Side-chain changes in a minibinder against a bacterial rhodanese domain-containing protein

The target was a rhodanese domain-containing protein from bacteria.

Target sequence: MITETLQKLSPRSAYSYFDQRLKYEIGPMELKQRMDGKQSDFQLIDVRSRDSYKEGHIPGAKSVPYEEFNTLTWEFSEERENIVYCYSLTCQLAISAAKWLAERGYPVKMLVGGYDEWKKCGNPVDK

Starting binder sequence: SQAALEEEYRAFAARRGAPVSREDARLLFDLHREFFGNDDELSREERRRASKKAYAAFMAQGGTPEEFPLFGRLSKRLRERRARARQ

The predicted pose of the binder on its target:
Amino acid sequence: MITETLQKLSPRSAYSYFDQRLKYEIGPMELKQRMDGKQSDFQLIDVRSRDSYKEGHIPGAKSVPYEEFNTLTWEFSEERENIVYCYSLTCQLAISAAKWLAERGYPVKMLVGGYDEWKKCGNPVDK
Amino acid sequence: SQAALEEEYRAFAARRGAPVSREDARLLFDLHREFFGNDDELSREERRRASKKAYAAFMAQGGTPEEFPLFGRLSKRLRERRARARQ
């Protein structure tokens, strides 16, 4: 199989890639603004362990650990955007969770930077 | 009737890109009745435990992991249907 990594990339391909990232990723500042505006068209899904959720989480988030996605599907909304978040910027669980939801037709975005970046920005947390 | 609800659910699942056989739909409905008979009265933790038991029963009867998320979609639809019927 010939790898596609050797193909010359075009500015149009780059535009499409970054445009998609802007559509499906949300940063802490924008999320905070949506929460302050009391928007009801989304819900937060904390995909970290249940123990981590108990130690601190984003206000209003539901605890749905990624390993339990198959058995907790009623927690997801088919109408409201499911914004998933993990531990940190480097946590692959949020990417896997977003993919799992998208494959099944759920509206989804990923919070960039996870819980760690949320806290670093000085945003509120609940226990 | 349960048979009518099963066919309505199969149509719903097919529209969402997740077709389900008549046999699997019946199994999901039977499991929902067995483990979620009083769904409106279950706490979130009780619902979590009931779902894990339903998952184990589903797998024991030949179900596949990829198909069980349809159980949660069914459960949510049944709750919404009951809520509308009370108005």
């Amino acid at each position: 199989m010939i790898t596609e990594t050797l193909q010359k990339l075009s500015p149009r391909s780059a535009y499409s890639y970054f445009d998609q990232r802007l559509k499906y990723e949300i940063g802490p500042m924008e999320l905070k603004q949506r929460m302050d505006g009391k928007q009801s068209d989304f819900q937060l899904i904390d995909v970290r362990s249940r123990d981590s959720y108990k130690e601190g989480h984003i206000p209003g988030a539901k605890s749905v650990p990624y390993e339990e996605f198959n058995t907790l599907t009623w927690e997801f909304s088919e109408e409201r955007e499911n914004i998933v978040y993990c531990y940190s910027l480097t946590c692959q669980l949020a990417i896997s969770a977003a993919k799992w939801l998208a494959e099944r037709g759920y509206p989804v975005k990923m919070l960039v930077g996870g819980y760690d970046e949320w806290k670093k920005c000085g945003n509120p947390v609940d226990k | 009737s349960q048979a009518a609800l099963e066919e309505e659910y199969r149509a719903f699942a097919a529209r969402r890109g997740a077709p389900v056989s008549r046999e699997d739909a019946r199994l999901l409905f039977d499991l929902h009745r067995e483990f979620f008979g009083n769904d409106d009265e279950l706490s979130r933790e009780e619902r979590r435990r009931a779902s894990k038991k339903a998952y184990a029963a589903f797998m024991a009867q030949g179900g596949t992991p990829e198909e069980f998320p349809l159980f949660g979609r069914l459960s949510k639809r049944l709750r919404e249907r009951r809520a509308r019927a009370r108005q």

All structures and binding outcomes here were computed, and none was checked by experiment.

According to the structural model, Arg48Met, in helix 3 of the starting binder, decreased binding to the target. The arginine had formed a salt bridge with the target's Glu68 and rested against its Leu72 and Arg50, despite sharing a positive charge with the latter. Methionine keeps a long side chain but has no charge, which may have mattered, although the variant could not be placed reliably on the target.

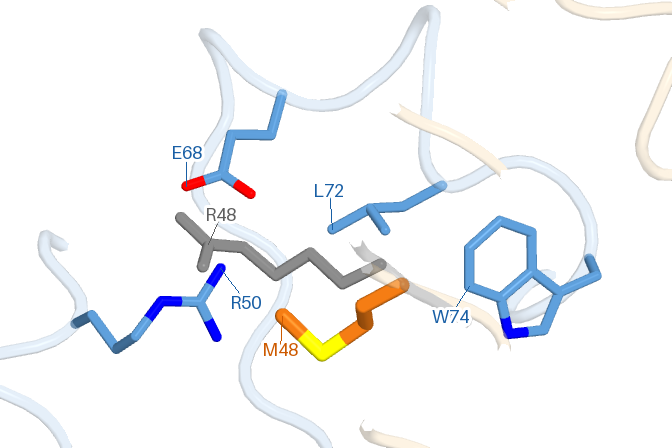
Arg48Met near the target's Arg50, Glu68, Leu72 and Trp74, with the old side chain gray, the new one orange and target residues blue. Only one of the repeated predictions is pictured each time, with dashes for its possible hydrogen bonds; the description keeps to bonds found in a majority of the models.

There was reason to expect that Arg73Ala, in helix 4 of the starting binder, made binding weaker. This arginine had paired with the target's Glu78, hydrogen-bonded to the backbone of its Arg104, and both hydrogen-bonded to and lain against its Tyr106. Alanine's methyl group has neither the reach nor the polarity for those roles, and the variant's position on the target was uncertain.

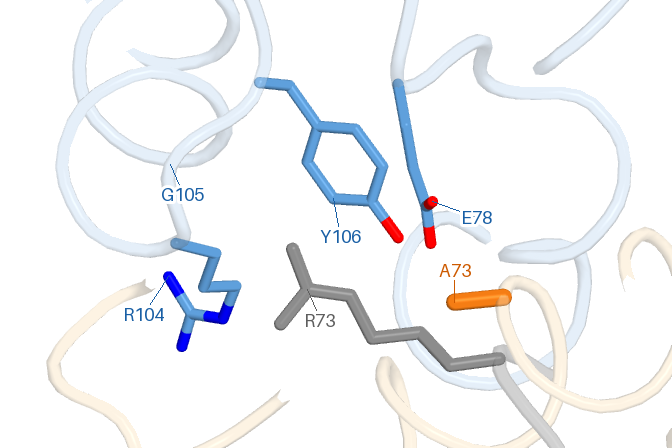
Arg73Ala with the target's Glu78, Arg104, Gly105 and Tyr106.

Introduced into the starting binder, Met59Leu produced a predicted gain in binding. Neither side chain at this helix 3 position touched the target consistently, so direct contacts did not explain the gain. Leucine may have steadied the binder's own fold. The variant became the best design so far, and Leu59 was carried forward.

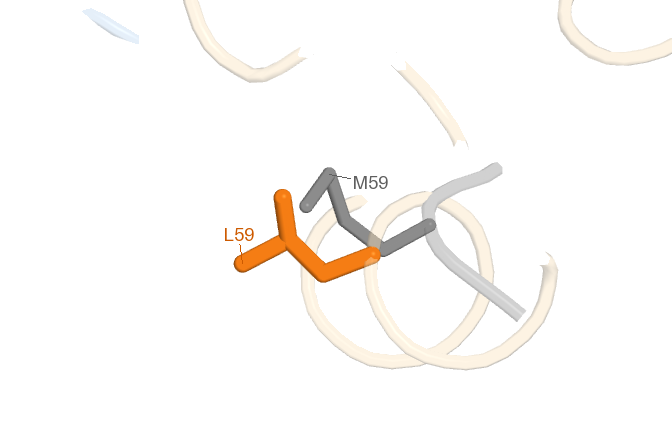
Met59Leu, with no target residue close enough to be drawn.

The thing to know about Tyr55Val was that it greatly weakened the modelled interaction. In the best design so far, this helix 3 tyrosine lay against the target's Asn70 and Thr71 and hydrogen-bonded to Asn70. Valine is much shorter and lacks both ring and hydroxyl, so either loss could have been responsible. No dependable bound arrangement emerged, and tyrosine stayed.

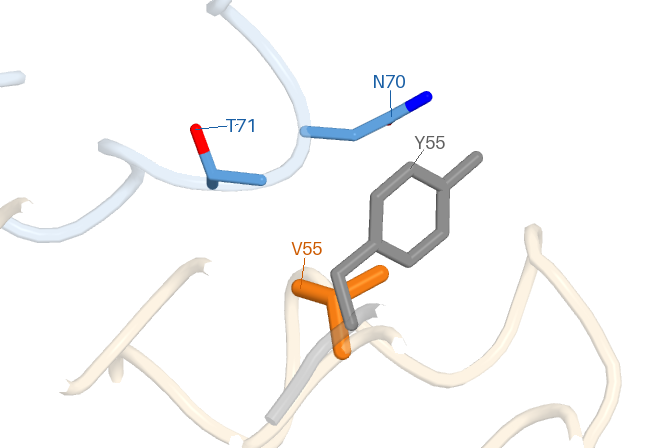
Tyr55Val with the target's Asn70 and Thr71.

In the structural model, Pro69Ile, in helix 4, greatly increased binding over the best design so far. Proline had touched the target's Asn70 and Trp100 and made a backbone hydrogen bond to its Thr73. Isoleucine gave up that bond but fitted against Asn70, Thr73, Trp100 and Arg104, probably covering the patch more fully with its branched, nonpolar side chain.

Other contacts appeared too. The binder's Glu66 and Arg77 formed salt bridges with the target's Arg104 and Glu78, respectively, and the binder's Lys76 hydrogen-bonded to the backbone of the target's Trp74. This suggested that the helix as a whole had settled differently. The variant, carrying Leu59 and Ile69, became the best design so far.

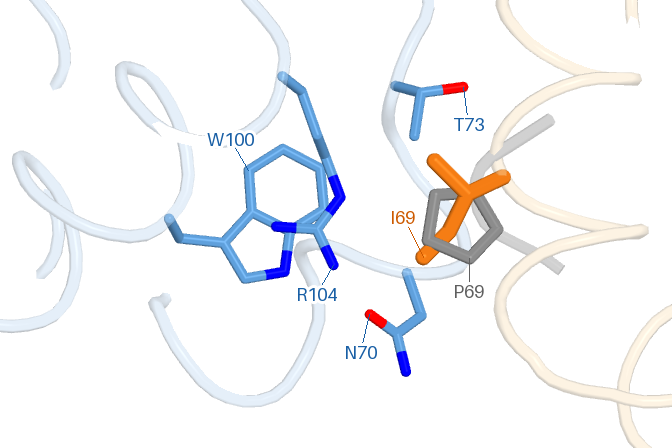
Pro69Ile with the target's Asn70, Thr73, Trp100 and Arg104.

Ile69Leu was expected to make binding much weaker than in that design. Leucine touched the same target residues, and the binder's Arg73 even gained close contact with the target's Glu78, so the contacts did not account for the loss. The two side chains are isomers, but isoleucine branches nearer the backbone, and that shape may have suited the surface better. Ile69 was retained.

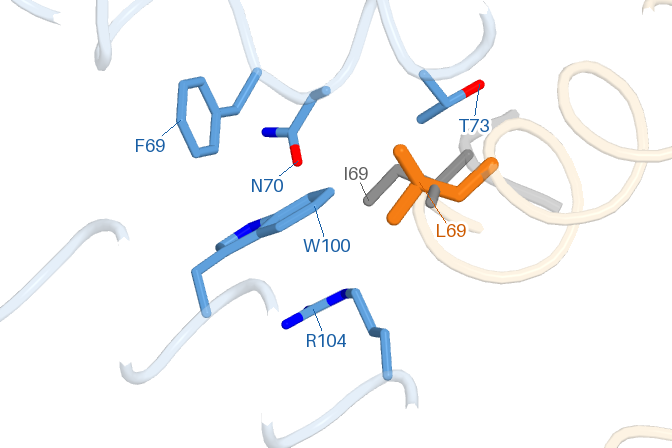
Ile69Leu with the target's Phe69, Asn70, Thr73, Trp100 and Arg104.

Placed in the best design so far, Arg77His produced essentially no net change in predicted binding. The helix 4 arginine had formed a salt bridge with the target's Glu78, whereas the shorter, usually neutral histidine made no lasting contact. The bridge may have been dispensable because the binder's Arg73 already paired with that glutamate. With nothing gained, the change was not kept.

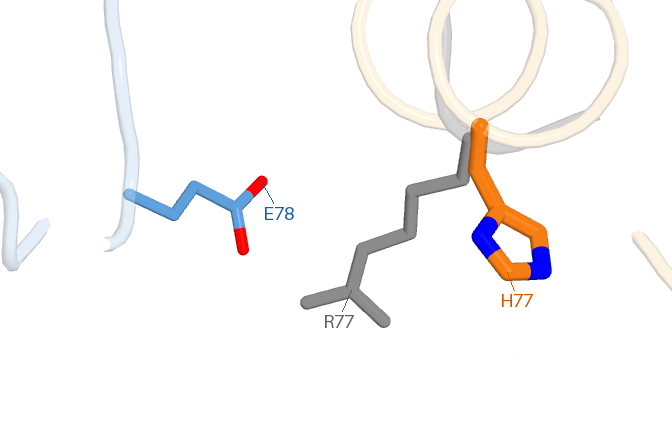
Arg77His with the target's Glu78.

Arg49Ala, for its part, left the computed interaction about as it was. Although it followed Arg48 directly in helix 3, Arg49 had no steady hold on the target, and neither did alanine. Consecutive residues in a helix point in different directions, so neighbors can have very different roles. Arginine remained.

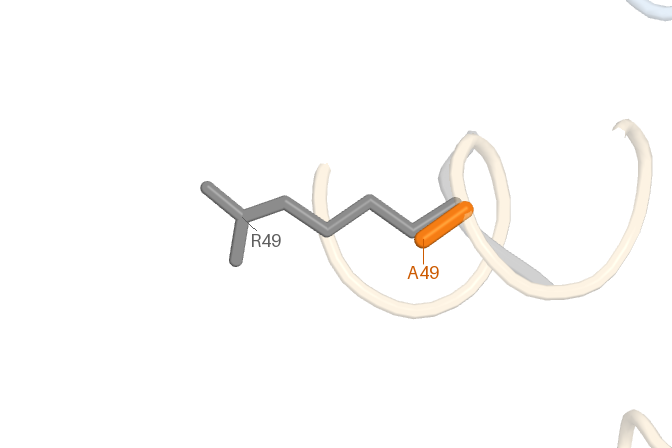
Arg49Ala, with no target residue near enough to show.

According to the model, Ala18Val left binding largely unaffected. Neither residue at this binder loop position engaged the target consistently, so the extra nonpolar bulk apparently had nothing on the target to cover. The best design so far stood.

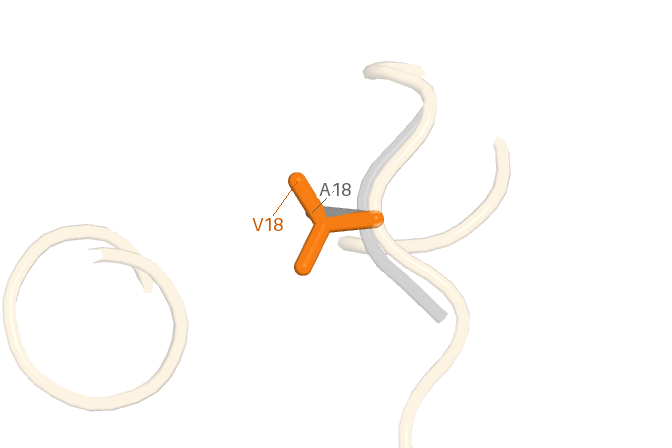
Ala18Val, with no target residue within drawing range.

There was reason to expect that Glu66Ile, in helix 4, made binding far weaker than in the best design so far. The glutamate's salt bridge with the target's Arg104 disappeared, and the uncharged isoleucine found no steady contact in its place. Since the binder's Ile69 and Arg73 also met Arg104, the bridge may have helped secure a residue central to this patch. Glu66 stayed.

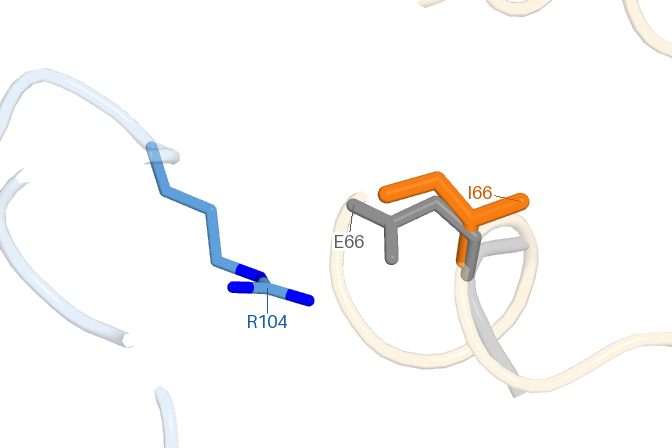
Glu66Ile with the target's Arg104.

Introduced into the best design so far, Arg73Phe produced a large predicted loss in binding. Phenylalanine offered bulk, but its ring could replace neither the charge pairing with the target's Glu78 nor the hydrogen bonds to its Tyr106 and Arg104 backbone. The variant could not be positioned with confidence and was set aside. Taken with the alanine result, this suggested that the site depended on arginine's charged, hydrogen-bonding tip.

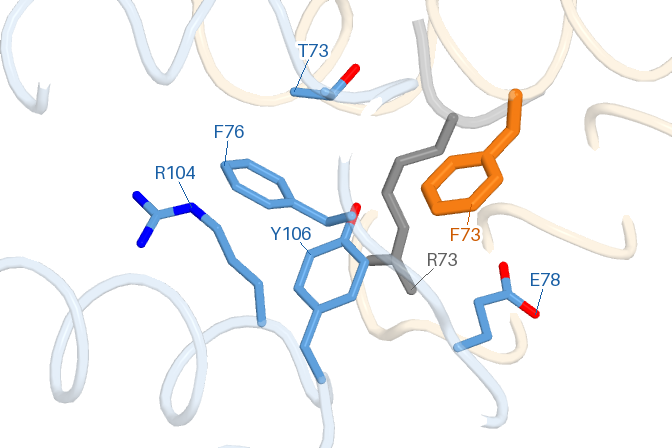
Arg73Phe with the target's Thr73, Phe76, Glu78, Arg104 and Tyr106.

The point about Arg44Asp was that it left the predicted interaction roughly unchanged. This helix 3 arginine had formed a salt bridge with the target's Glu75 and a hydrogen bond to the backbone of its Ser63, but had also sat near its positively charged Arg50. Aspartate made no regular contact. Relief from repulsion may have offset the lost bonds, or those bonds may have contributed little. The change was not adopted.

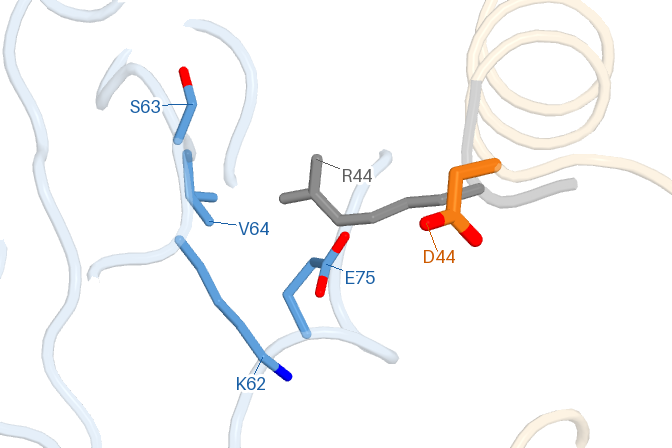
Arg44Asp with the target's Lys62, Ser63, Val64 and Glu75.

In the structural model, Asp40Glu had little effect on binding. It lengthened an acidic side chain in a binder loop, and neither form held on to the target. The binder's Arg44 no longer sat close to the target's Arg50, but separating those like charges brought no evident benefit, and Asp40 remained.

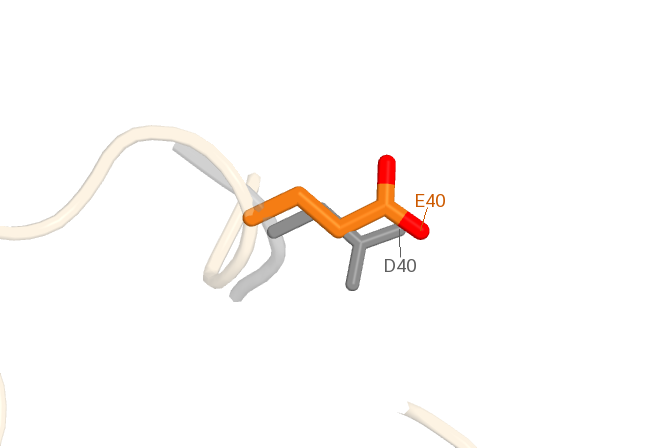
Asp40Glu, with no target residue close enough to appear.

Ile69Tyr was expected to make binding much weaker than in the best design so far. Tyrosine kept contact with the target's Thr73, Trp100 and Arg104 and reached its Tyr106, but no longer touched its Asn70. The binder's Arg73 gained close contact with the target's Glu78, while the binder's Tyr55 and Lys76 lost their hydrogen bonds to the target's Asn70 and Trp74 backbone, respectively. The large ring probably disturbed the surrounding fit, and it was not kept.

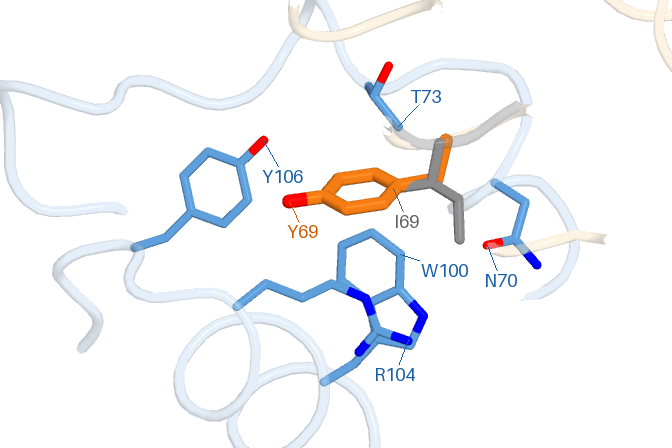
Ile69Tyr with the target's Asn70, Thr73, Trp100, Arg104 and Tyr106.

Put into the best design so far, Ile69Asn produced a loss in computed binding. Asparagine still touched the target's Asn70, Thr73 and Trp100, and it added a hydrogen bond to Asn70 and a backbone hydrogen bond to Thr73, but it lost contact with the target's Arg104. Polar groups must shed water to enter an interface, so the new bonds may not have repaid the loss of nonpolar contact. Isoleucine stayed.

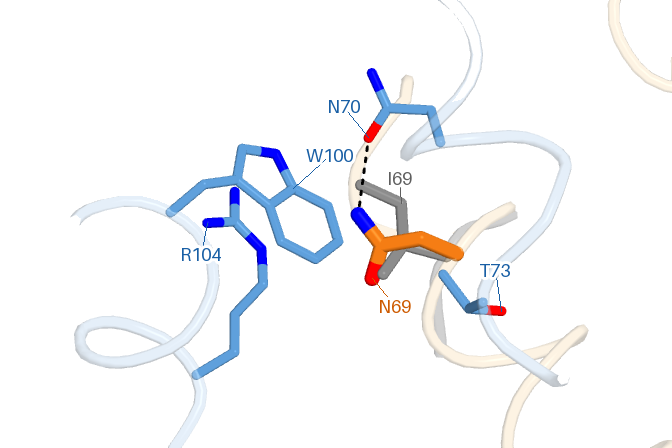
Ile69Asn with the target's Asn70, Thr73, Trp100 and Arg104.

As for Ile69Thr, it weakened the modelled interaction relative to the best design so far. Threonine lay against the target's Asn70, Thr73 and Trp100 and made the backbone hydrogen bond to Thr73, but did not reach its Arg104. It branches where isoleucine does, yet is smaller and more polar, so branching alone was apparently insufficient. The variant was dropped.

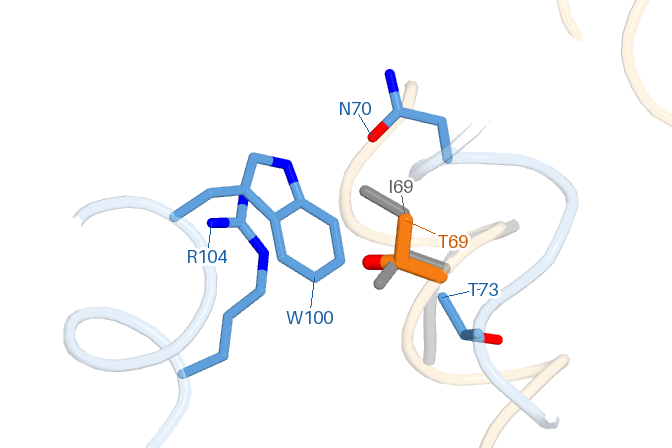
Ile69Thr with the target's Asn70, Thr73, Trp100 and Arg104.

According to the model, Ile69Gln greatly decreased binding compared with the best design so far. Glutamine touched all of isoleucine's partners, and added a hydrogen bond to the target's Arg104 and a backbone hydrogen bond to its Thr73. However, the binder's Glu66 lost its salt bridge with Arg104. The amide may have competed for that arginine, which would be consistent with the cost of Glu66Ile. This change was not kept either.

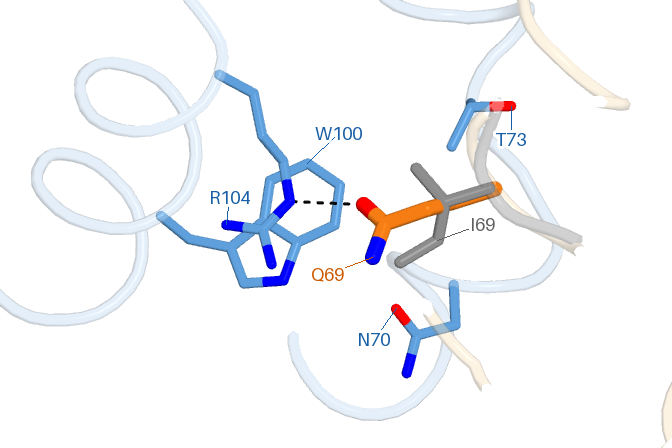
Ile69Gln with the target's Asn70, Thr73, Trp100 and Arg104.

The best design overall carried Met59Leu and Pro69Ile. It was predicted to bind far better than the starting binder, and its interface was modelled with confidence.

Final binder sequence: SQAALEEEYRAFAARRGAPVSREDARLLFDLHREFFGNDDELSREERRRASKKAYAAFLAQGGTPEEFILFGRLSKRLRERRARARQ

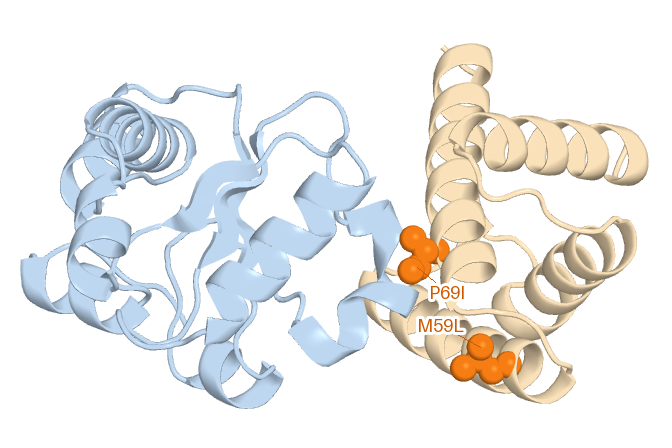
The final complex, with the target pale blue, the binder pale orange and side chains that differ from the start as orange spheres.

The predictions favored a binder that met this target with helices 3 and 4. In helix 4, they favored the compact, nonpolar Ile69 against the target's Asn70, Thr73, Trp100 and Arg104, the acidic Glu66 paired with Arg104, and the long, basic Arg73 reaching the target's Glu78, Tyr106 and Arg104 backbone. In helix 3, they favored the aromatic, hydrogen-bonding Tyr55 against the target's Asn70 and Thr71, arginine at 48 beside the target's Arg50 and Leu72, and leucine at 59 without direct contact. The binder's Arg47, Ser51, Phe68 and Lys76 also met the target around its Thr71 and Trp74, but were never varied.

Binder positions 18, 40, 44, 49 and 77 tolerated the substitutions tried, even where a salt bridge was lost. The predictions argued against removing the charge at 48, 66 or 73, shrinking Tyr55, or placing proline, leucine, tyrosine or a polar side chain at 69, where isoleucine's shape and nonpolar surface appeared to matter more than extra hydrogen bonds.